The target is the heterocyst frequency control protein PatD from Cyanophyceae.

Target sequence: MTDANNDPTAVELLTQFVELLTGVQHCAQAAQVDGRSLQQQFLQAQQLYQTQLLPTLMATPSAERLLSYQTEINRALRLLGMDVAFLQSAKNSLTLQKRQAQMQKQLQTLLEFCQGLQVAMDE

Starting nanobody, numbered sequentially rather than by an antibody scheme: QWQLVESGGGLVQAGGSLRLSCTASGFTSIPALMGWYRQTAGNEREWVAFIYRYGSPVYADSVKGRFTISRDNAKNTVYLQMNSLKPEDTAVYYCAATRPFSATPSWGQGTPVTVSS

Predicted starting complex, target first:
Amino acid sequence: MTDANNDPTAVELLTQFVELLTGVQHCAQAAQVDGRSLQQQFLQAQQLYQTQLLPTLMATPSAERLLSYQTEINRALRLLGMDVAFLQSAKNSLTLQKRQAQMQKQLQTLLEFCQGLQVAMDE
Amino acid sequence: QWQLVESGGGLVQAGGSLRLSCTASGFTSIPALMGWYRQTAGNEREWVAFIYRYGSPVYADSVKGRFTISRDNAKNTVYLQMNSLKPEDTAVYYCAATRPFSATPSWGQGTPVTVSS
């Protein structure tokens, strides 16, 4: 396990990213979705990834080995953003439930890539 | 596999206070997210508040300013201080915790809160 005595490490940032993603899930599971809270949590996750986590990963000696995880996480994060938008445009409760399930599956896939990234960082 | 144990529910008059607590046990990892949901009779479970291991708390609009969530990572325990309680807060309150890298929370058995007028 890699630790640093200075700015947040990639592991610490990845942990924070994963926590923000689970916050998105909690906001999305409500019977009455609060679109403002959902979007705010997603934007926080996206901002952490783009401005802190990704640059930190690209600065490590392992950057080339981790590129496939970064590519998959970036793609999955973009798809999750579309799910957030689709959820807020749902016209009825049946459509809402279907979009919540799709988002749950997408989020689980993204978290699995994050887990793979963490394991690969320790190699 | 870890378990969630809630305590602190009960009967209280409107305007009163209760403090809920929930401890996650399982001994292998600190939950990434801990929080509270509630369920009224005949309705779906709704989130109330959650707190990140490293971050600020998040509250549903209906409880902002009245409820405070806090967390003790050394004990894997989350607390919900509920003040200025209203009859609308009557519900079974469920603790939730999310394992790292899982989108699906684990749930406690629930602790009933009744707020009488």

All structures and binding effects described here are computed, and none has been measured.

The first design carries p.Leu33Asp in the binder's CDR1. The starting nanobody, which is the working design, cannot be placed reliably on PatD, so Leu33 has no known partners. The mutation is expected to hurt binding. Placement remains uncertain with aspartate, leaving no contacts to explain the result.

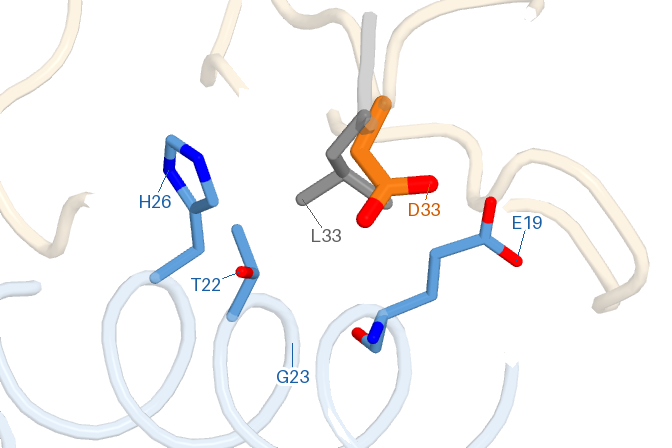
The site of p.Leu33Asp, with the old side chain in gray, the new one in orange, and target Glu19, Thr22, Gly23 and His26 in blue. Dashes in these pictures mark polar contacts in a single prediction; a bond that most other predictions lack is treated as absent in the text.

In CDR2, p.Tyr52Arg exchanges an aromatic ring, whose contacts are also unknown, for a long, positively charged side chain. This too is expected to hurt, and no dependable binding mode emerges to show why.

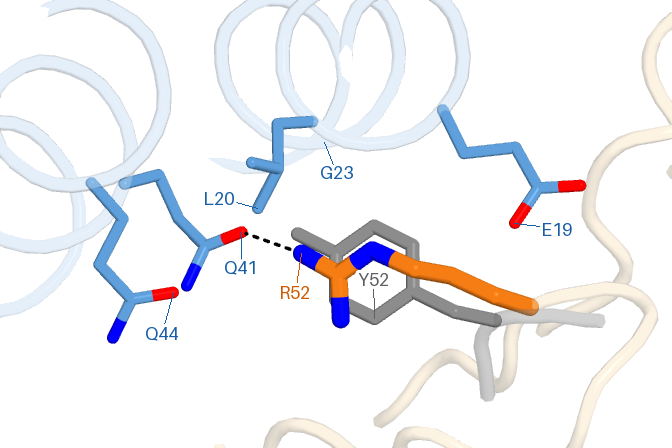
The p.Tyr52Arg mutation with target Glu19, Leu20, Gly23, Gln41 and Gln44.

With p.Phe101His, a CDR3 ring that has no assigned partners becomes smaller and more polar. Histidine is expected to hurt. Lost hydrophobic surface could be responsible, but the complex is too uncertain to say.

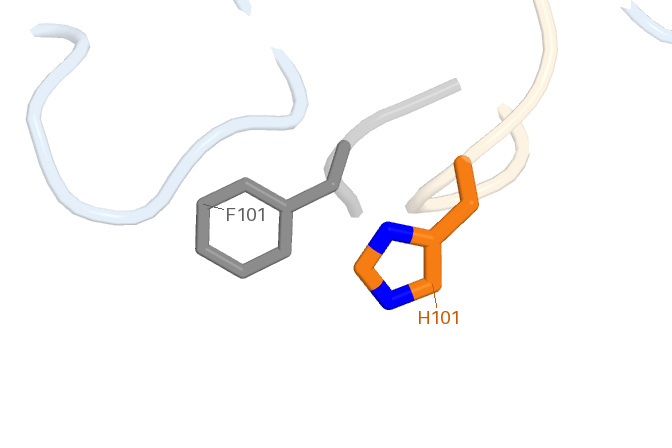
The p.Phe101His site, with the old binder laid onto the new pose and no target residue near enough to draw.

Further along CDR3, p.Pro105Leu frees the backbone from a proline ring, again of unknown contacts. The change is expected to hurt binding. Leu105 cannot be located against the target either, so the cause stays open.

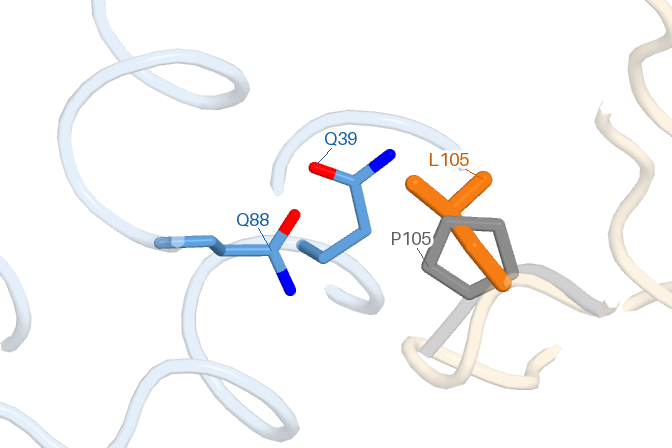
The p.Pro105Leu site with target Gln39 and Gln88, the old binder superimposed on the new pose.

The design p.Leu33Tyr/p.Phe50Leu/p.Ala103Thr alters one residue in each CDR, none with established partners. Together the mutations are expected to hurt. The binder still has no settled position, and the loss cannot be assigned to any one of them.

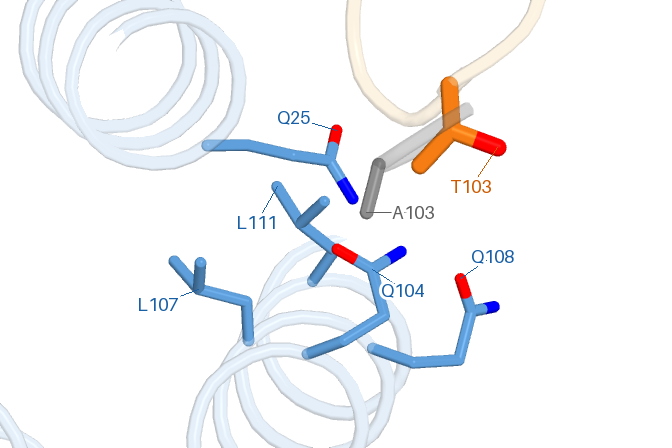
The p.Ala103Thr mutation with target Gln25, Gln104, Leu107, Gln108 and Leu111.

Back in CDR2, p.Tyr52Thr replaces the unplaced tyrosine with a short, branched side chain that keeps a hydroxyl. In the starting background, threonine is expected to hurt. There are no trustworthy contacts to interpret.

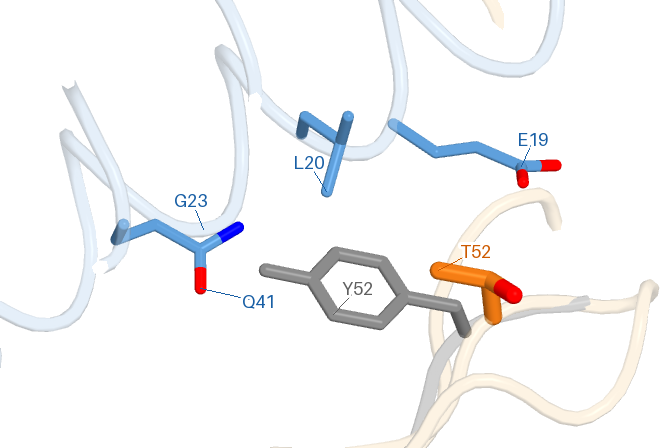
The p.Tyr52Thr mutation with target Glu19, Leu20, Gly23 and Gln41.

The same tyrosine gives way to an acid in p.Tyr52Glu. This is also expected to hurt, with the complex still undefined. Since positive, neutral and negative replacements all lose ground, charge alone is an unlikely explanation.

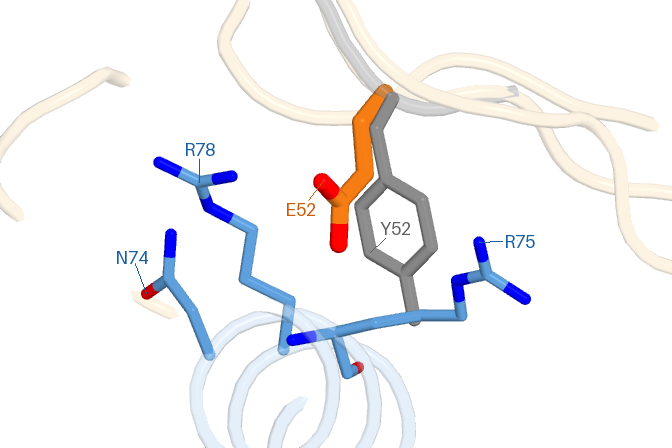
The p.Tyr52Glu site with target Asn74, Arg75 and Arg78, the old binder laid onto the new pose.

In p.Tyr54Ser/p.Thr104Glu, CDR2 loses a bulky ring and CDR3 gains a negative charge, both at positions without known contacts. The pair is expected to help greatly and becomes the working design. The nanobody now has a defined position against the target helix bearing Glu19, Thr22 and His26. Neither Ser54 nor Glu104 touches PatD consistently, so their contacts do not explain the gain. Relief of crowding or a change in loop shape is possible, and neither mutation can be credited alone.

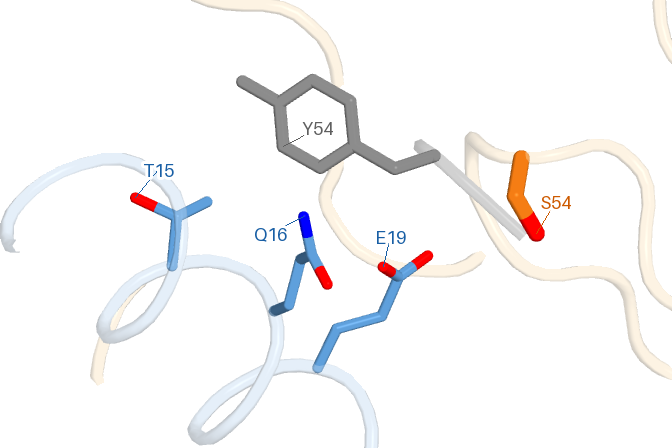
The p.Tyr54Ser mutation with target Thr15, Gln16 and Glu19.

Next, p.Arg53Tyr removes a CDR2 arginine that lies against target Glu19. The mutation is expected to hurt badly, and the binder loses its defined position. A flexible, positive side chain probably suits this acidic neighbor better than a rigid, neutral ring.

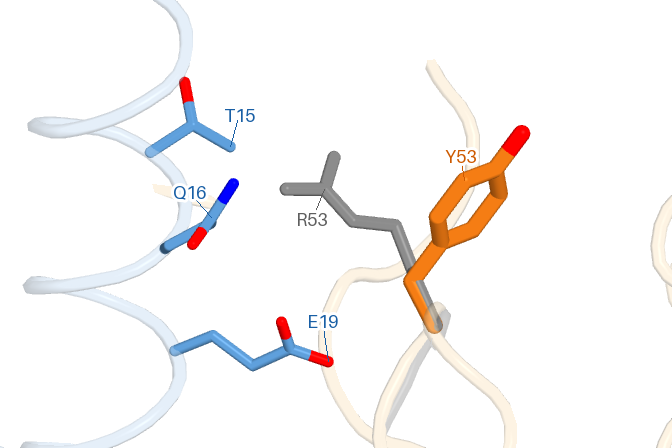
The p.Arg53Tyr variant laid onto the earlier design's pose, with target Thr15, Gln16 and Glu19.

The design p.Leu33Gly/p.Phe50Trp/p.Ser102Thr changes all three loops. Binder Leu33 rests on target Thr22 and His26, Phe50 covers target Gly23, His26 and Cys27, and Ser102 grazes target Thr22 and Leu111. The combination is expected to hurt severely, and no reliable complex remains. Glycine may leave a cavity beside His26, or tryptophan may be too large to fit over Gly23, but these effects are not separated.

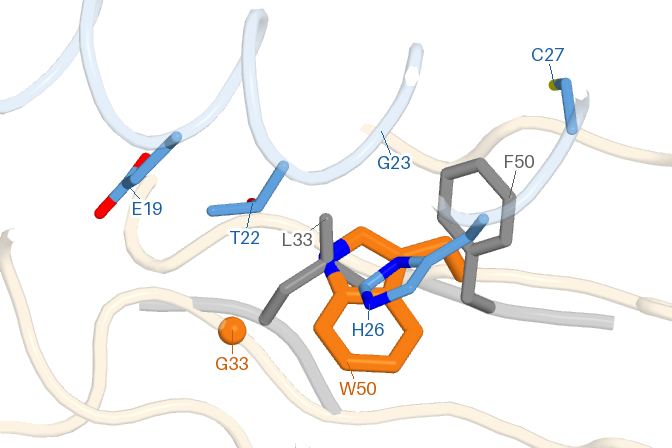
The p.Phe50Trp and p.Leu33Gly mutations with target Glu19, Thr22, Gly23, His26 and Cys27.

With p.Tyr52Lys, lysine replaces a ring that now lies along target Glu19, Leu20 and Gly23 and hydrogen-bonds to Gln41. It is expected to hurt a great deal, and the placement becomes uncertain. The nearby glutamate is apparently not enough to make a positive charge useful here, which agrees with the earlier arginine result.

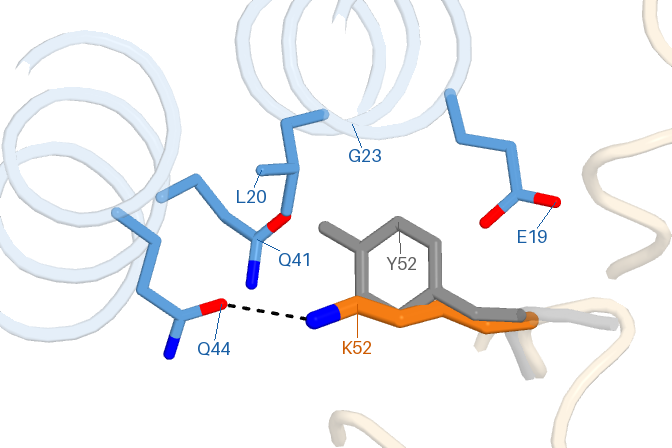
The p.Tyr52Lys mutation with target Glu19, Leu20, Gly23, Gln41 and Gln44.

In CDR3, p.Pro100Leu replaces a proline that makes no lasting contact with PatD. Leucine is expected to help, and it joins the working design. It reaches target Thr15 and Val18, whose methyl groups suit an aliphatic side chain. Covering that patch is the likely benefit, although a freer backbone may contribute.

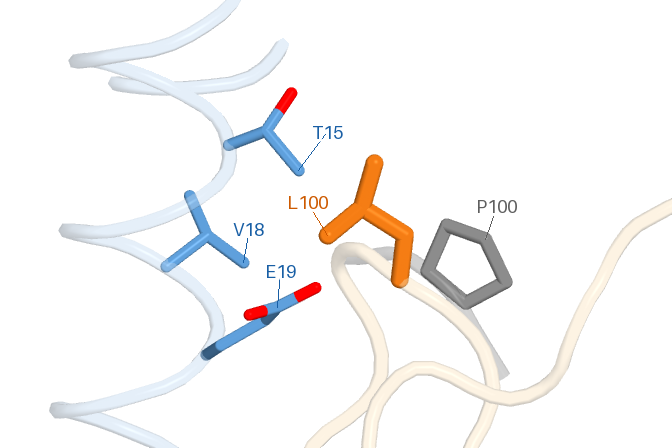
The p.Pro100Leu mutation with target Thr15, Val18 and Glu19.

A similar exchange, p.Pro105Ile, removes a proline that only brushes target His26. It is expected to leave binding essentially unchanged and is not kept. Ile105 settles against target Gln25 and His26, and the backbone of binder Ala103 gains a hydrogen bond to target Gln108. These added contacts bring no clear net benefit, perhaps because the loop gives up some rigidity.

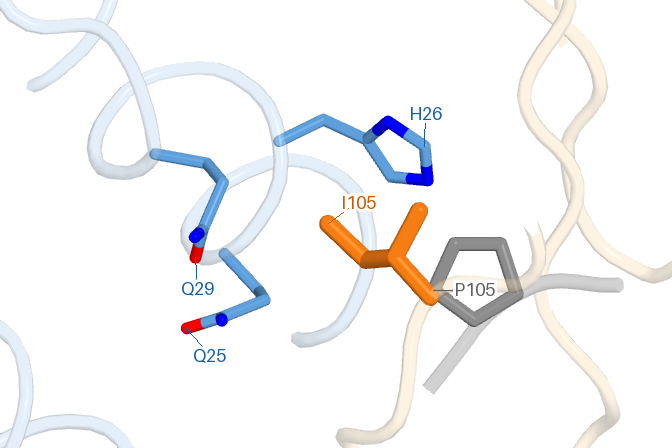
The p.Pro105Ile mutation with target Gln25, His26 and Gln29.

The design p.Ala32Ile/p.Tyr52Thr/p.Pro105Ile redistributes bulk across the loops. Binder Ala32 and Pro105 only skim target Glu19 and His26, respectively, while Tyr52 lies on target Glu19, Leu20 and Gly23 and hydrogen-bonds to Gln41. This set is expected to help substantially, and all three mutations enter the working design. Ile32 sits against target Glu19 and Thr22, Thr52 keeps only Glu19, and Ile105 spans target Gln25, His26 and Gln29.

The effects spread beyond the mutated sites. Framework Tyr37 gains a hydrogen bond to the backbone of target His26, framework Arg45 bonds backbone to backbone with target Ala31, and binder Phe50 reaches target Gln41. Binder Arg53 loses a salt bridge to target Glu19, while Val58 and Leu100 lose their packing against target Gln41 and Thr15, respectively. The smaller residue at 52 may let the binder reseat itself once the isoleucines support it. That remains an inference: p.Tyr52Thr alone is unfavorable in the starting background, p.Pro105Ile alone is neutral, and p.Ala32Ile is not tested separately.

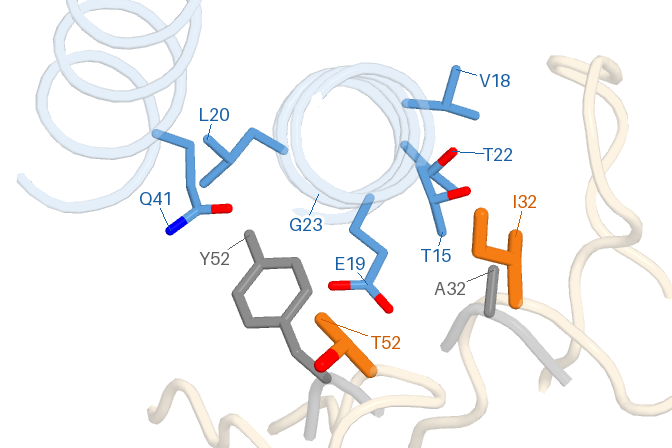
The p.Tyr52Thr and p.Ala32Ile mutations with target residues including Glu19, Leu20, Thr22, Gly23 and Gln41.

Next comes p.Leu33Lys/p.Tyr59Gly/p.Ala103Gln. Binder Leu33 rests on target Thr22 and His26, and Tyr59 just reaches target Ser37. Binder Ala103 nestles against target Leu107 and Gln108, with its backbone hydrogen-bonded to Gln25 and Gln108. The three mutations are expected to hurt sharply, leaving no dependable placement. A buried lysine charge, a backbone loosened by glycine or a glutamine crowded into alanine's space could each be responsible.

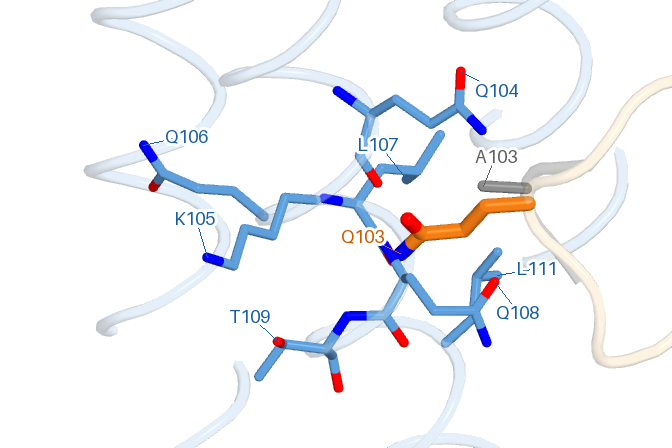
The p.Ala103Gln site, with the variant laid onto the earlier design's pose and target residues including Gln104, Leu107, Gln108 and Leu111.

In CDR2, p.Val58Ile adds one carbon to a side chain in marginal contact with target Gln41. The mutation is expected to hurt, so valine stays. Ile58 meets Gln41 more fully, but binder Tyr37 no longer packs against target His26. The extra bulk may nudge the binder away from a more valuable contact.

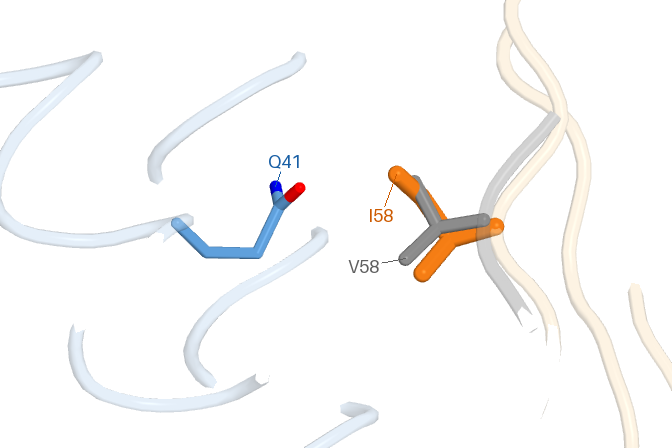
The p.Val58Ile mutation with target Gln41.

The best design overall is p.Ala32Ile/p.Tyr52Thr/p.Tyr54Ser/p.Pro100Leu/p.Thr104Glu/p.Pro105Ile. It is predicted to bind far better than the starting nanobody, and its interface is modelled with confidence.

Final sequence: QWQLVESGGGLVQAGGSLRLSCTASGFTSIPILMGWYRQTAGNEREWVAFITRSGSPVYADSVKGRFTISRDNAKNTVYLQMNSLKPEDTAVYYCAATRLFSAEISWGQGTPVTVSS

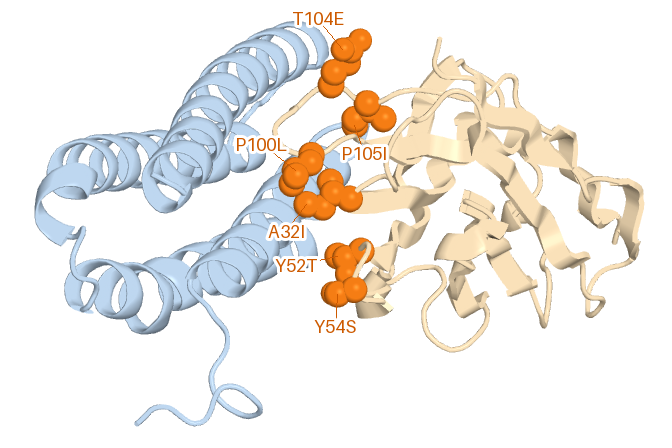
The whole final complex, with PatD in pale blue, the binder in pale orange and the side chains that differ from the start as orange spheres.

The predictions favor a binder that covers the PatD helix from Val18 to Cys27 with closely fitted, mostly nonpolar side chains. Aliphatic residues suit binder positions 32, 33, 100 and 105, with phenylalanine at 50 lying over target Gly23. Target His26 is the hub: binder Leu33, Phe50 and Ile105 surround it, while Tyr37 and Thr98 supply hydrogen bonds. Beside target Glu19, the favored combination has small hydroxyl residues at 52 and 54, with Ser54 hydrogen-bonding to the glutamate in the final model. Arg53 is worth keeping, and Thr52 is supported only together with Ile32 and Ile105.

CDR3 also reaches a second helical stretch of the target. Binder Phe101 bridges target Val18 to Cys114, Gln115 and Gln118, the small Ala103 fits against target Leu107, and both bond to target Gln108 through their backbones. In the framework, Glu44 and Arg45 meet target Ala31, and Trp47 covers target Cys27, Asp34 and Ser37. Binder Asp61 lies near target Asp34, a possible repulsion that remains untested.

The predictions disfavor charged residues at binder positions 33 and 52, tyrosine at 53, histidine at 101 and extra bulk at 58. Replacing Phe50 or enlarging Ala103 also looks risky, though that evidence comes only from combined mutations. Added contacts are not always a gain, and they appear most useful when the packing around target His26 stays intact.